Researcher: The target is a BolA-like protein from Metakinetoplastina: MFRMTRLRMAITAADIEAKLRNSEKLKPVHGVKVVDVSGGCGSFFNITVTSAAFRDRSLVQQHRLVNEVLKGEIPLIHGFSLTTKVE

The starting nanobody, numbered sequentially, is: DVQLVESGGGLVQAGGSLRLSCAASGFTFSDYNMYWGRQAPGKGREWVSGILADDGSTAYASSVKGRFTISRDNAKNTLYLQMNNLKPEDTALYYCVKPYFNLGGRFVIYVDLSYWGQGTQVTVSS

The two are predicted to dock like this:
Amino acid sequence: MFRMTRLRMAITAADIEAKLRNSEKLKPVHGVKVVDVSGGCGSFFNITVTSAAFRDRSLVQQHRLVNEVLKGEIPLIHGFSLTTKVE
Amino acid sequence: DVQLVESGGGLVQAGGSLRLSCAASGFTFSDYNMYWGRQAPGKGREWVSGILADDGSTAYASSVKGRFTISRDNAKNTLYLQMNNLKPEDTALYYCVKPYFNLGGRFVIYVDLSYWGQGTQVTVSS
């Protein structure tokens, strides 16, 4: 039985979602929605994050916190849109 | 005061073409990445295309790649979107988008940290 080796060159929506959901900086995370809008190529994502960690932070601070969490992923993609929510 | 005024929308049959324009004022246009976004009926806003200030690099959502072309004319403070081979699913309100700040040569829209124009309606009939 031969094994098919899969080489992954692109970041996925699931990779981004897992990074956001598991972040110590964003606990507690109430919701994450990541949609690959590049047709599955991992180039562009629409991202919505709902987290209590955003409470009492300005919108700029909220977005910067998400950028810090995703600092390893952002260089591997061409672009994204970001919406942050406190809930 | 940042102002973004979109124009060029209209009703067109499937397979047709439109060219959108965005007249920009109130900031140094050439310093900023610029984007087109759109909102289809009953859906959220989505990223369509972007053009970087530093090197003019462009990028497109897969749904429009090969059909739409973003360009800018820094002398006229104008952003353009040439839309060819239009489909009914392209029906949306189209927005010119200016970020509050650039992010390191990235195609990024922080939805709530960007200026959005009033939009121009594009309607594609089958």

Modeller: All structures and outcomes here are computed predictions of the interface, not measurements.

Researcher: What does Y110L do in the binder's CDR3?

Modeller: It underperforms in silico. Neither version has a reliable pose, so contacts cannot explain why.

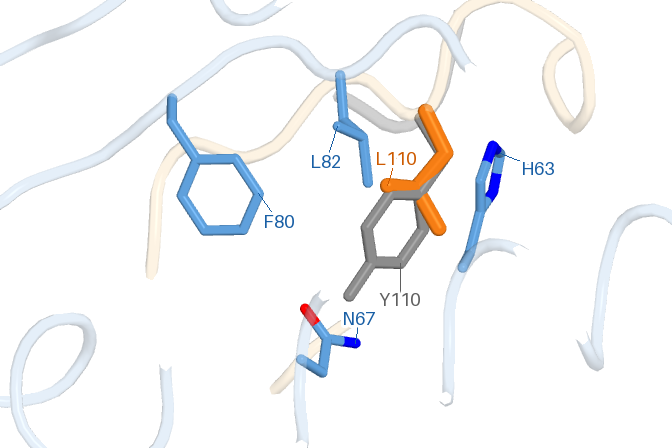
Y110L near target H63, N67, F80 and L82, with old side chains gray, new ones orange and target residues blue. Each close-up shows one of several predicted models, with close polar atoms joined by dashes; the discussion ignores those that don't recur across predictions.

Researcher: And V108W, in the same loop?

Modeller: The predicted effect is negative. With valine or the much larger tryptophan, the binder's placement is uncertain.

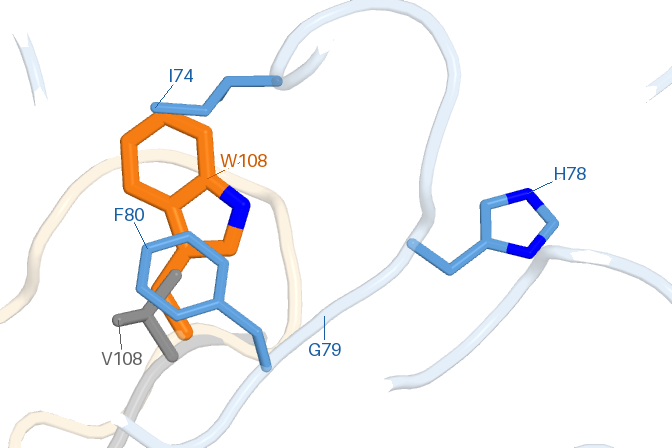
V108W near target I74, H78, G79 and F80.

Researcher: What about V108Y?

Modeller: This mutant also underperforms, again without a dependable pose. The starting valine stays.

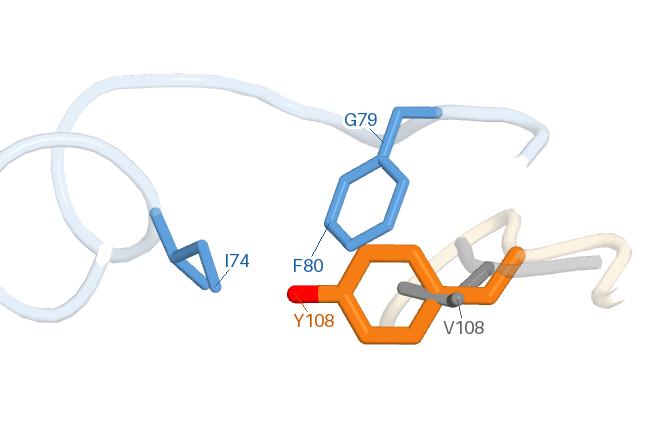
V108Y near target I74, G79 and F80.

Researcher: How does L103D in CDR3 fare?

Modeller: The modelled interface improves, and this becomes the parent sequence. A pose now emerges, with the aspartate just grazing the target's helical N67. So faint a contact hardly explains the gain, though a charged group may suit a mostly exposed position better than leucine.

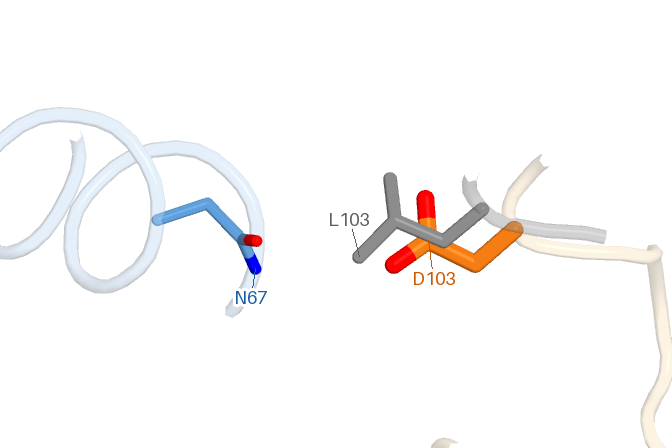
L103D near target N67.

Researcher: What about D54G in CDR2, together with F107Y and L113M in CDR3?

Modeller: The mutant outperforms by a wide margin in silico, and all three changes carry forward. Binder F107 lay against target H78 and made a backbone hydrogen bond with target F80. Tyrosine keeps these, adding packing on target F44 and backbone bonding with H78. Binder M113 covers the same helical patch as leucine did, target L59, V60 and H63, while position 54 has no consistent contact either way. The tyrosine is a plausible contributor, but its share cannot be separated.

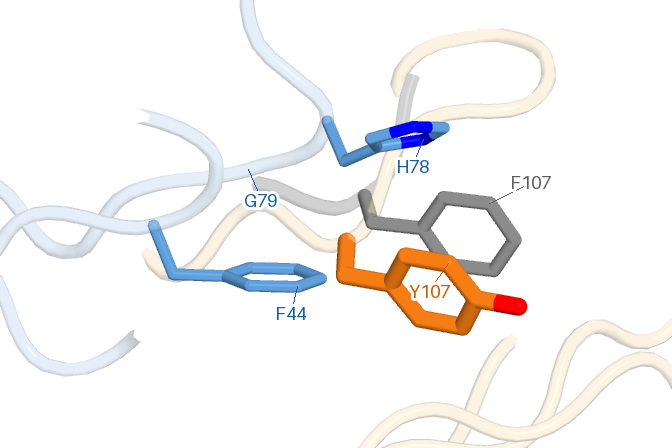
F107Y near target F44, H78 and G79.

Researcher: And Y107F, I109P and Y110R together?

Modeller: The modelled interface deteriorates sharply, leaving no reliable pose. In the parent sequence, binder I109 rests on target S81 and pairs its backbone with F80 and L82, like a neighbouring strand. Binder Y110 sits against target H63, F80 and L82 and hydrogen-bonds to N67. Proline lacks a backbone NH and could break the pairing, while arginine gives up the aromatic ring, but either explanation is an inference.

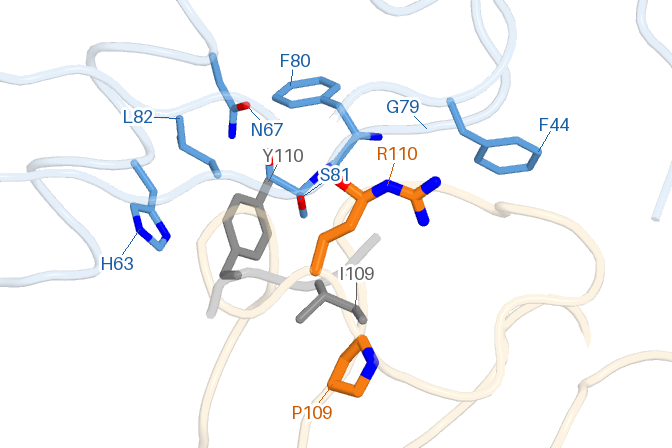
Y110R and I109P near target F44, H63, N67, F80, S81 and L82.

Researcher: What does Y107L do alone?

Modeller: Its predicted effect is strongly negative. Leucine still reaches target F44 and keeps the backbone bond to F80, but loses both packing and backbone bonding with H78. Binder M113 also loses touch with target V60. A branched aliphatic group seems a poor substitute for a flat ring between the target's F44 and H78.

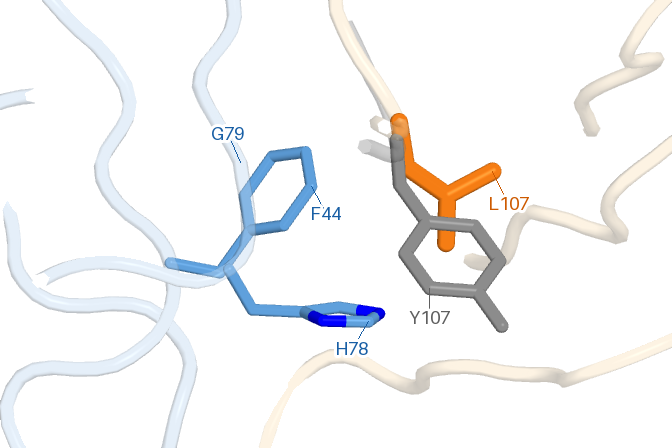
Y107L near target F44, H78 and G79.

Researcher: How about R106H, Y107R and V108I?

Modeller: This mutant underperforms badly in silico and has no trustworthy placement. The parent sequence sets R106 against target H78 and V108 against target F80, flanking the tyrosine. That whole stretch is altered at once, so no single change can be blamed.

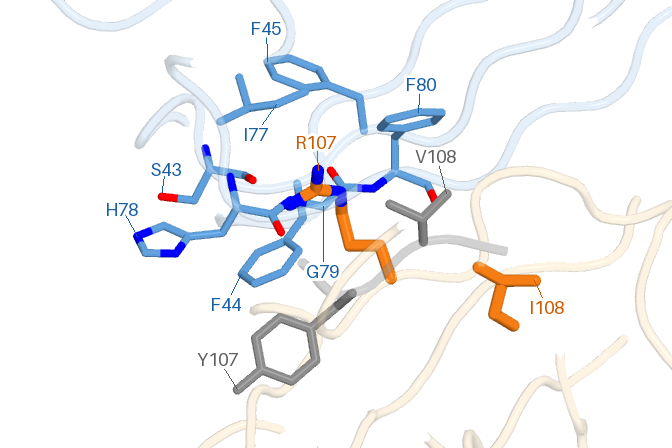
Y107R and V108I, laid onto the earlier design's pose, near target F44, H78, G79 and F80.

Researcher: And R106H with Y107W and I109V?

Modeller: Again the predicted effect is strongly negative, and the pose becomes uncertain. Valine generally suits a strand and tryptophan is aromatic, yet this combination does not preserve the parent sequence's modelled pairing with target H78, F80 and L82.

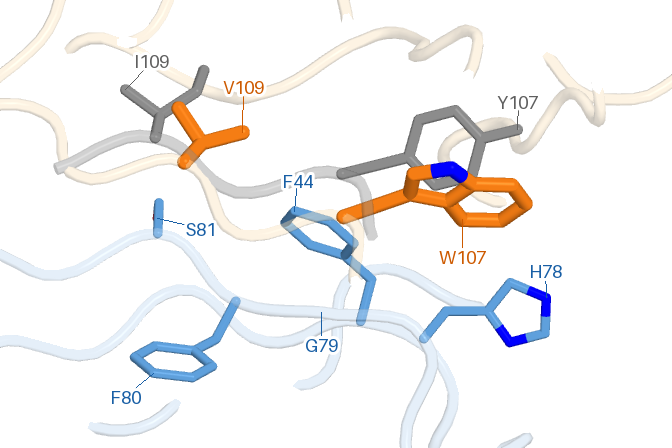
Y107W and I109V near target F44, H78, G79, F80 and S81.

Researcher: What happens with A59L in the binder's CDR2?

Modeller: It outperforms in silico and joins the parent sequence. Alanine already touches target F44, and leucine keeps that partner. Its larger nonpolar side chain probably covers more of the ring, which binder Y107 also contacts.

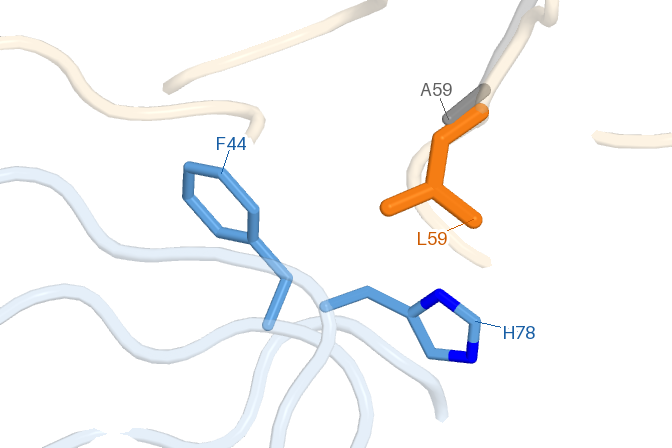
A59L near target F44 and H78.

Researcher: What about Y107S?

Modeller: The modelled interface deteriorates greatly, with no dependable pose remaining. Serine offers a hydroxyl but no ring to lay against target F44 and H78, suggesting that a hydroxyl alone is not enough.

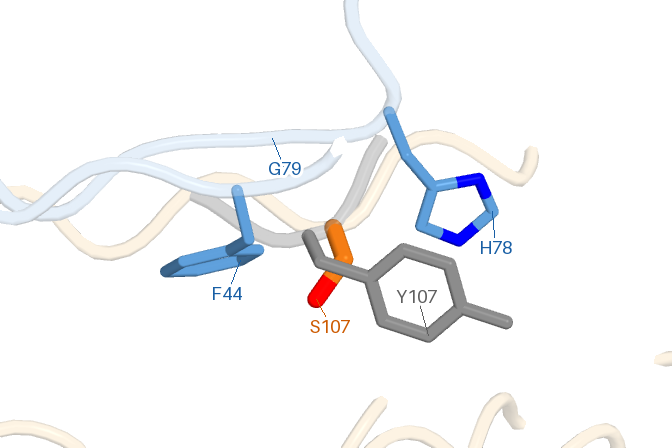
Y107S near target F44, H78 and G79.

Researcher: And R106Y, Y107S and Y110F combined?

Modeller: They underperform by a large margin and leave the placement unresolved. In the current parent sequence, R106 lies against target I74 and hydrogen-bonds to its backbone. Y110F removes the hydroxyl that presumably bonds to target N67. But Y107S alone already unsettles the pose, so this says little about the other changes.

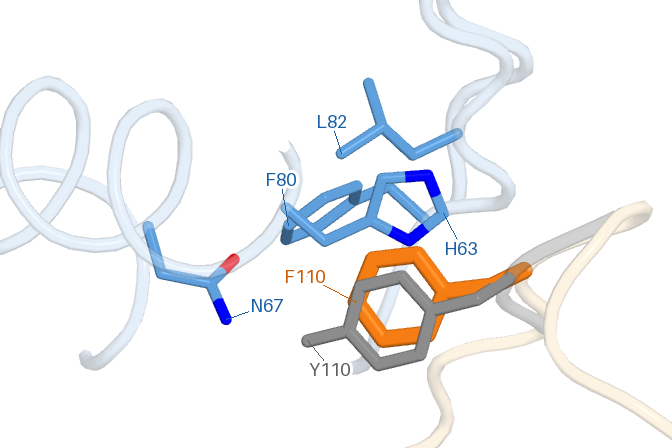
Y110F near target H63, N67, F80 and L82.

Researcher: How does Y107W do by itself?

Modeller: The predicted effect is strongly negative. Tryptophan retains the packing on target F44 and H78 and the backbone bonds to H78 and F80, so the contacts don't explain the loss. Perhaps the larger ring fits less comfortably than tyrosine.

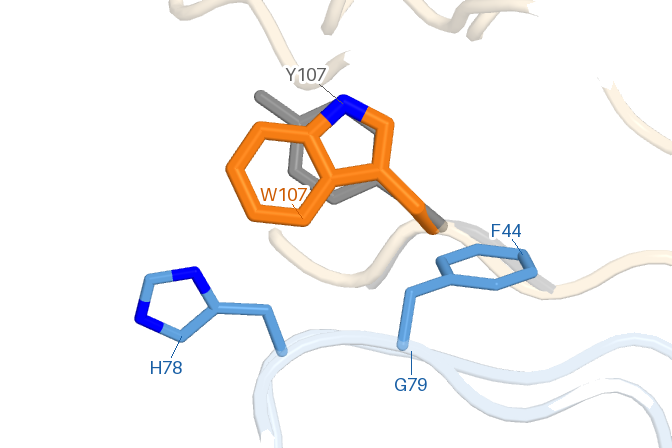
Y107W near target F44, H78 and G79.

Researcher: What about V111I in CDR3?

Modeller: It underperforms in silico. Like valine, isoleucine packs against target L82 and bonds to its backbone, and it also reaches S81. The added contact brings no benefit, possibly because the extra methyl group crowds the paired strands.

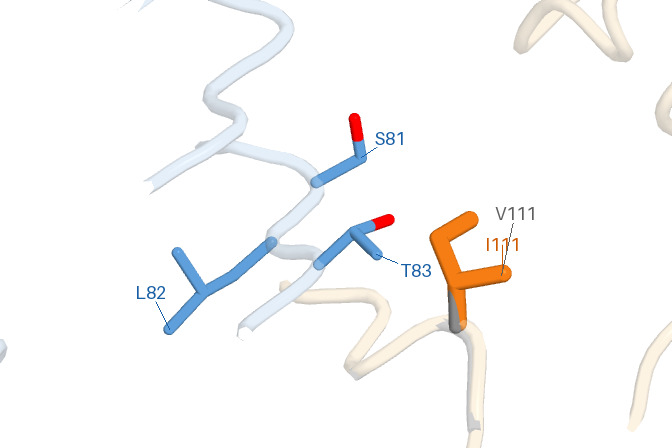
V111I near target S81, L82 and T83.

Researcher: And R106L, Y107K and V108T together?

Modeller: The modelled interface deteriorates severely, and no reliable pose survives. Leucine's side chain cannot hydrogen-bond to target I74, lysine has no ring for F44 and H78, and threonine puts a polar group where valine met F80. Any of these could contribute.

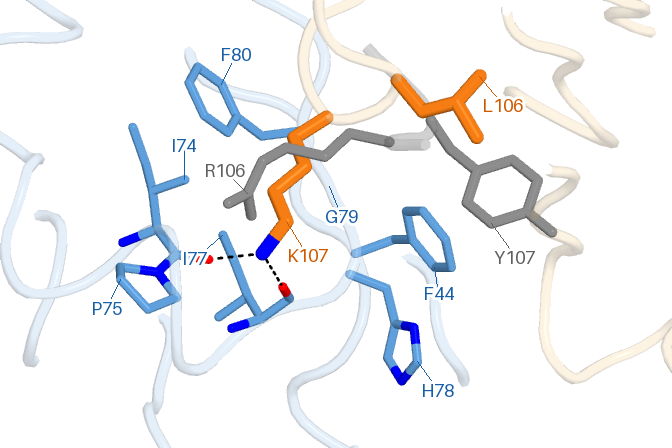
Y107K and R106L near target F44, I74, H78 and F80.

Researcher: What does V108F do?

Modeller: This mutant falls far below the parent sequence in silico. Valine touches just target F80, whereas phenylalanine also reaches I74 and G79. Tryptophan and tyrosine underperformed here in the starting design too, so I infer that a bulky ring keeps the loop from seating well.

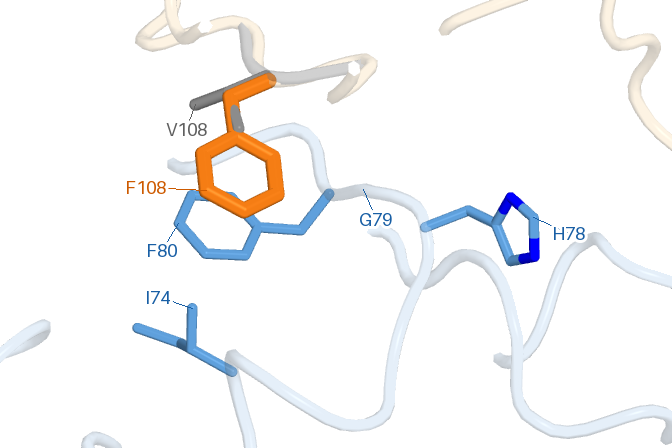
V108F near target I74, H78, G79 and F80.

Researcher: Which design is best overall?

Modeller: The one carrying D54G, A59L, L103D, F107Y and L113M. It far outperforms the start in silico, with a moderately confident predicted interface: DVQLVESGGGLVQAGGSLRLSCAASGFTFSDYNMYWGRQAPGKGREWVSGILAGDGSTLYASSVKGRFTISRDNAKNTLYLQMNNLKPEDTALYYCVKPYFNDGGRYVIYVDMSYWGQGTQVTVSS

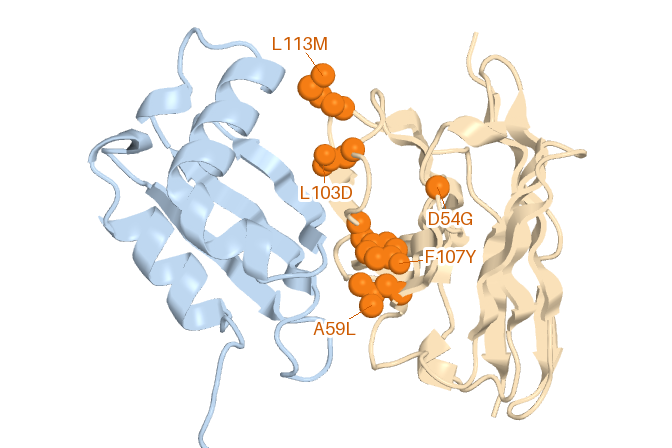
The whole final complex, target pale blue and binder pale orange, with side chains that differ from the start as orange spheres.

Researcher: So what does this target want from a binder?

Modeller: The predictions favor a CDR3 that runs alongside the target like an extra strand, with binder residues 107, 109 and 111 making backbone bonds to target H78, F80 and L82. They favor tyrosine at 107 against target F44 and H78, and compact valines at 108 and 111. Binder Y110 supplies a ring for target H63, F80 and L82 and a hydrogen bond to N67, while R106 engages target I74.

Around that core, leucine is preferred to alanine at binder position 59, joining framework W47 on target F44, and aspartate to leucine at 103. Binder M113 lends a nonpolar side chain to the target's L59, V60 and H63, and framework S62 hydrogen-bonds to the target loop at V37 and G39, though neither role is tested in isolation.

The predictions argue against leucine, serine or tryptophan at 107, aromatics at 108, leucine at 110, isoleucine at 111 and, more tentatively, proline in the paired stretch. Touching more target residues does not by itself improve the modelled interface.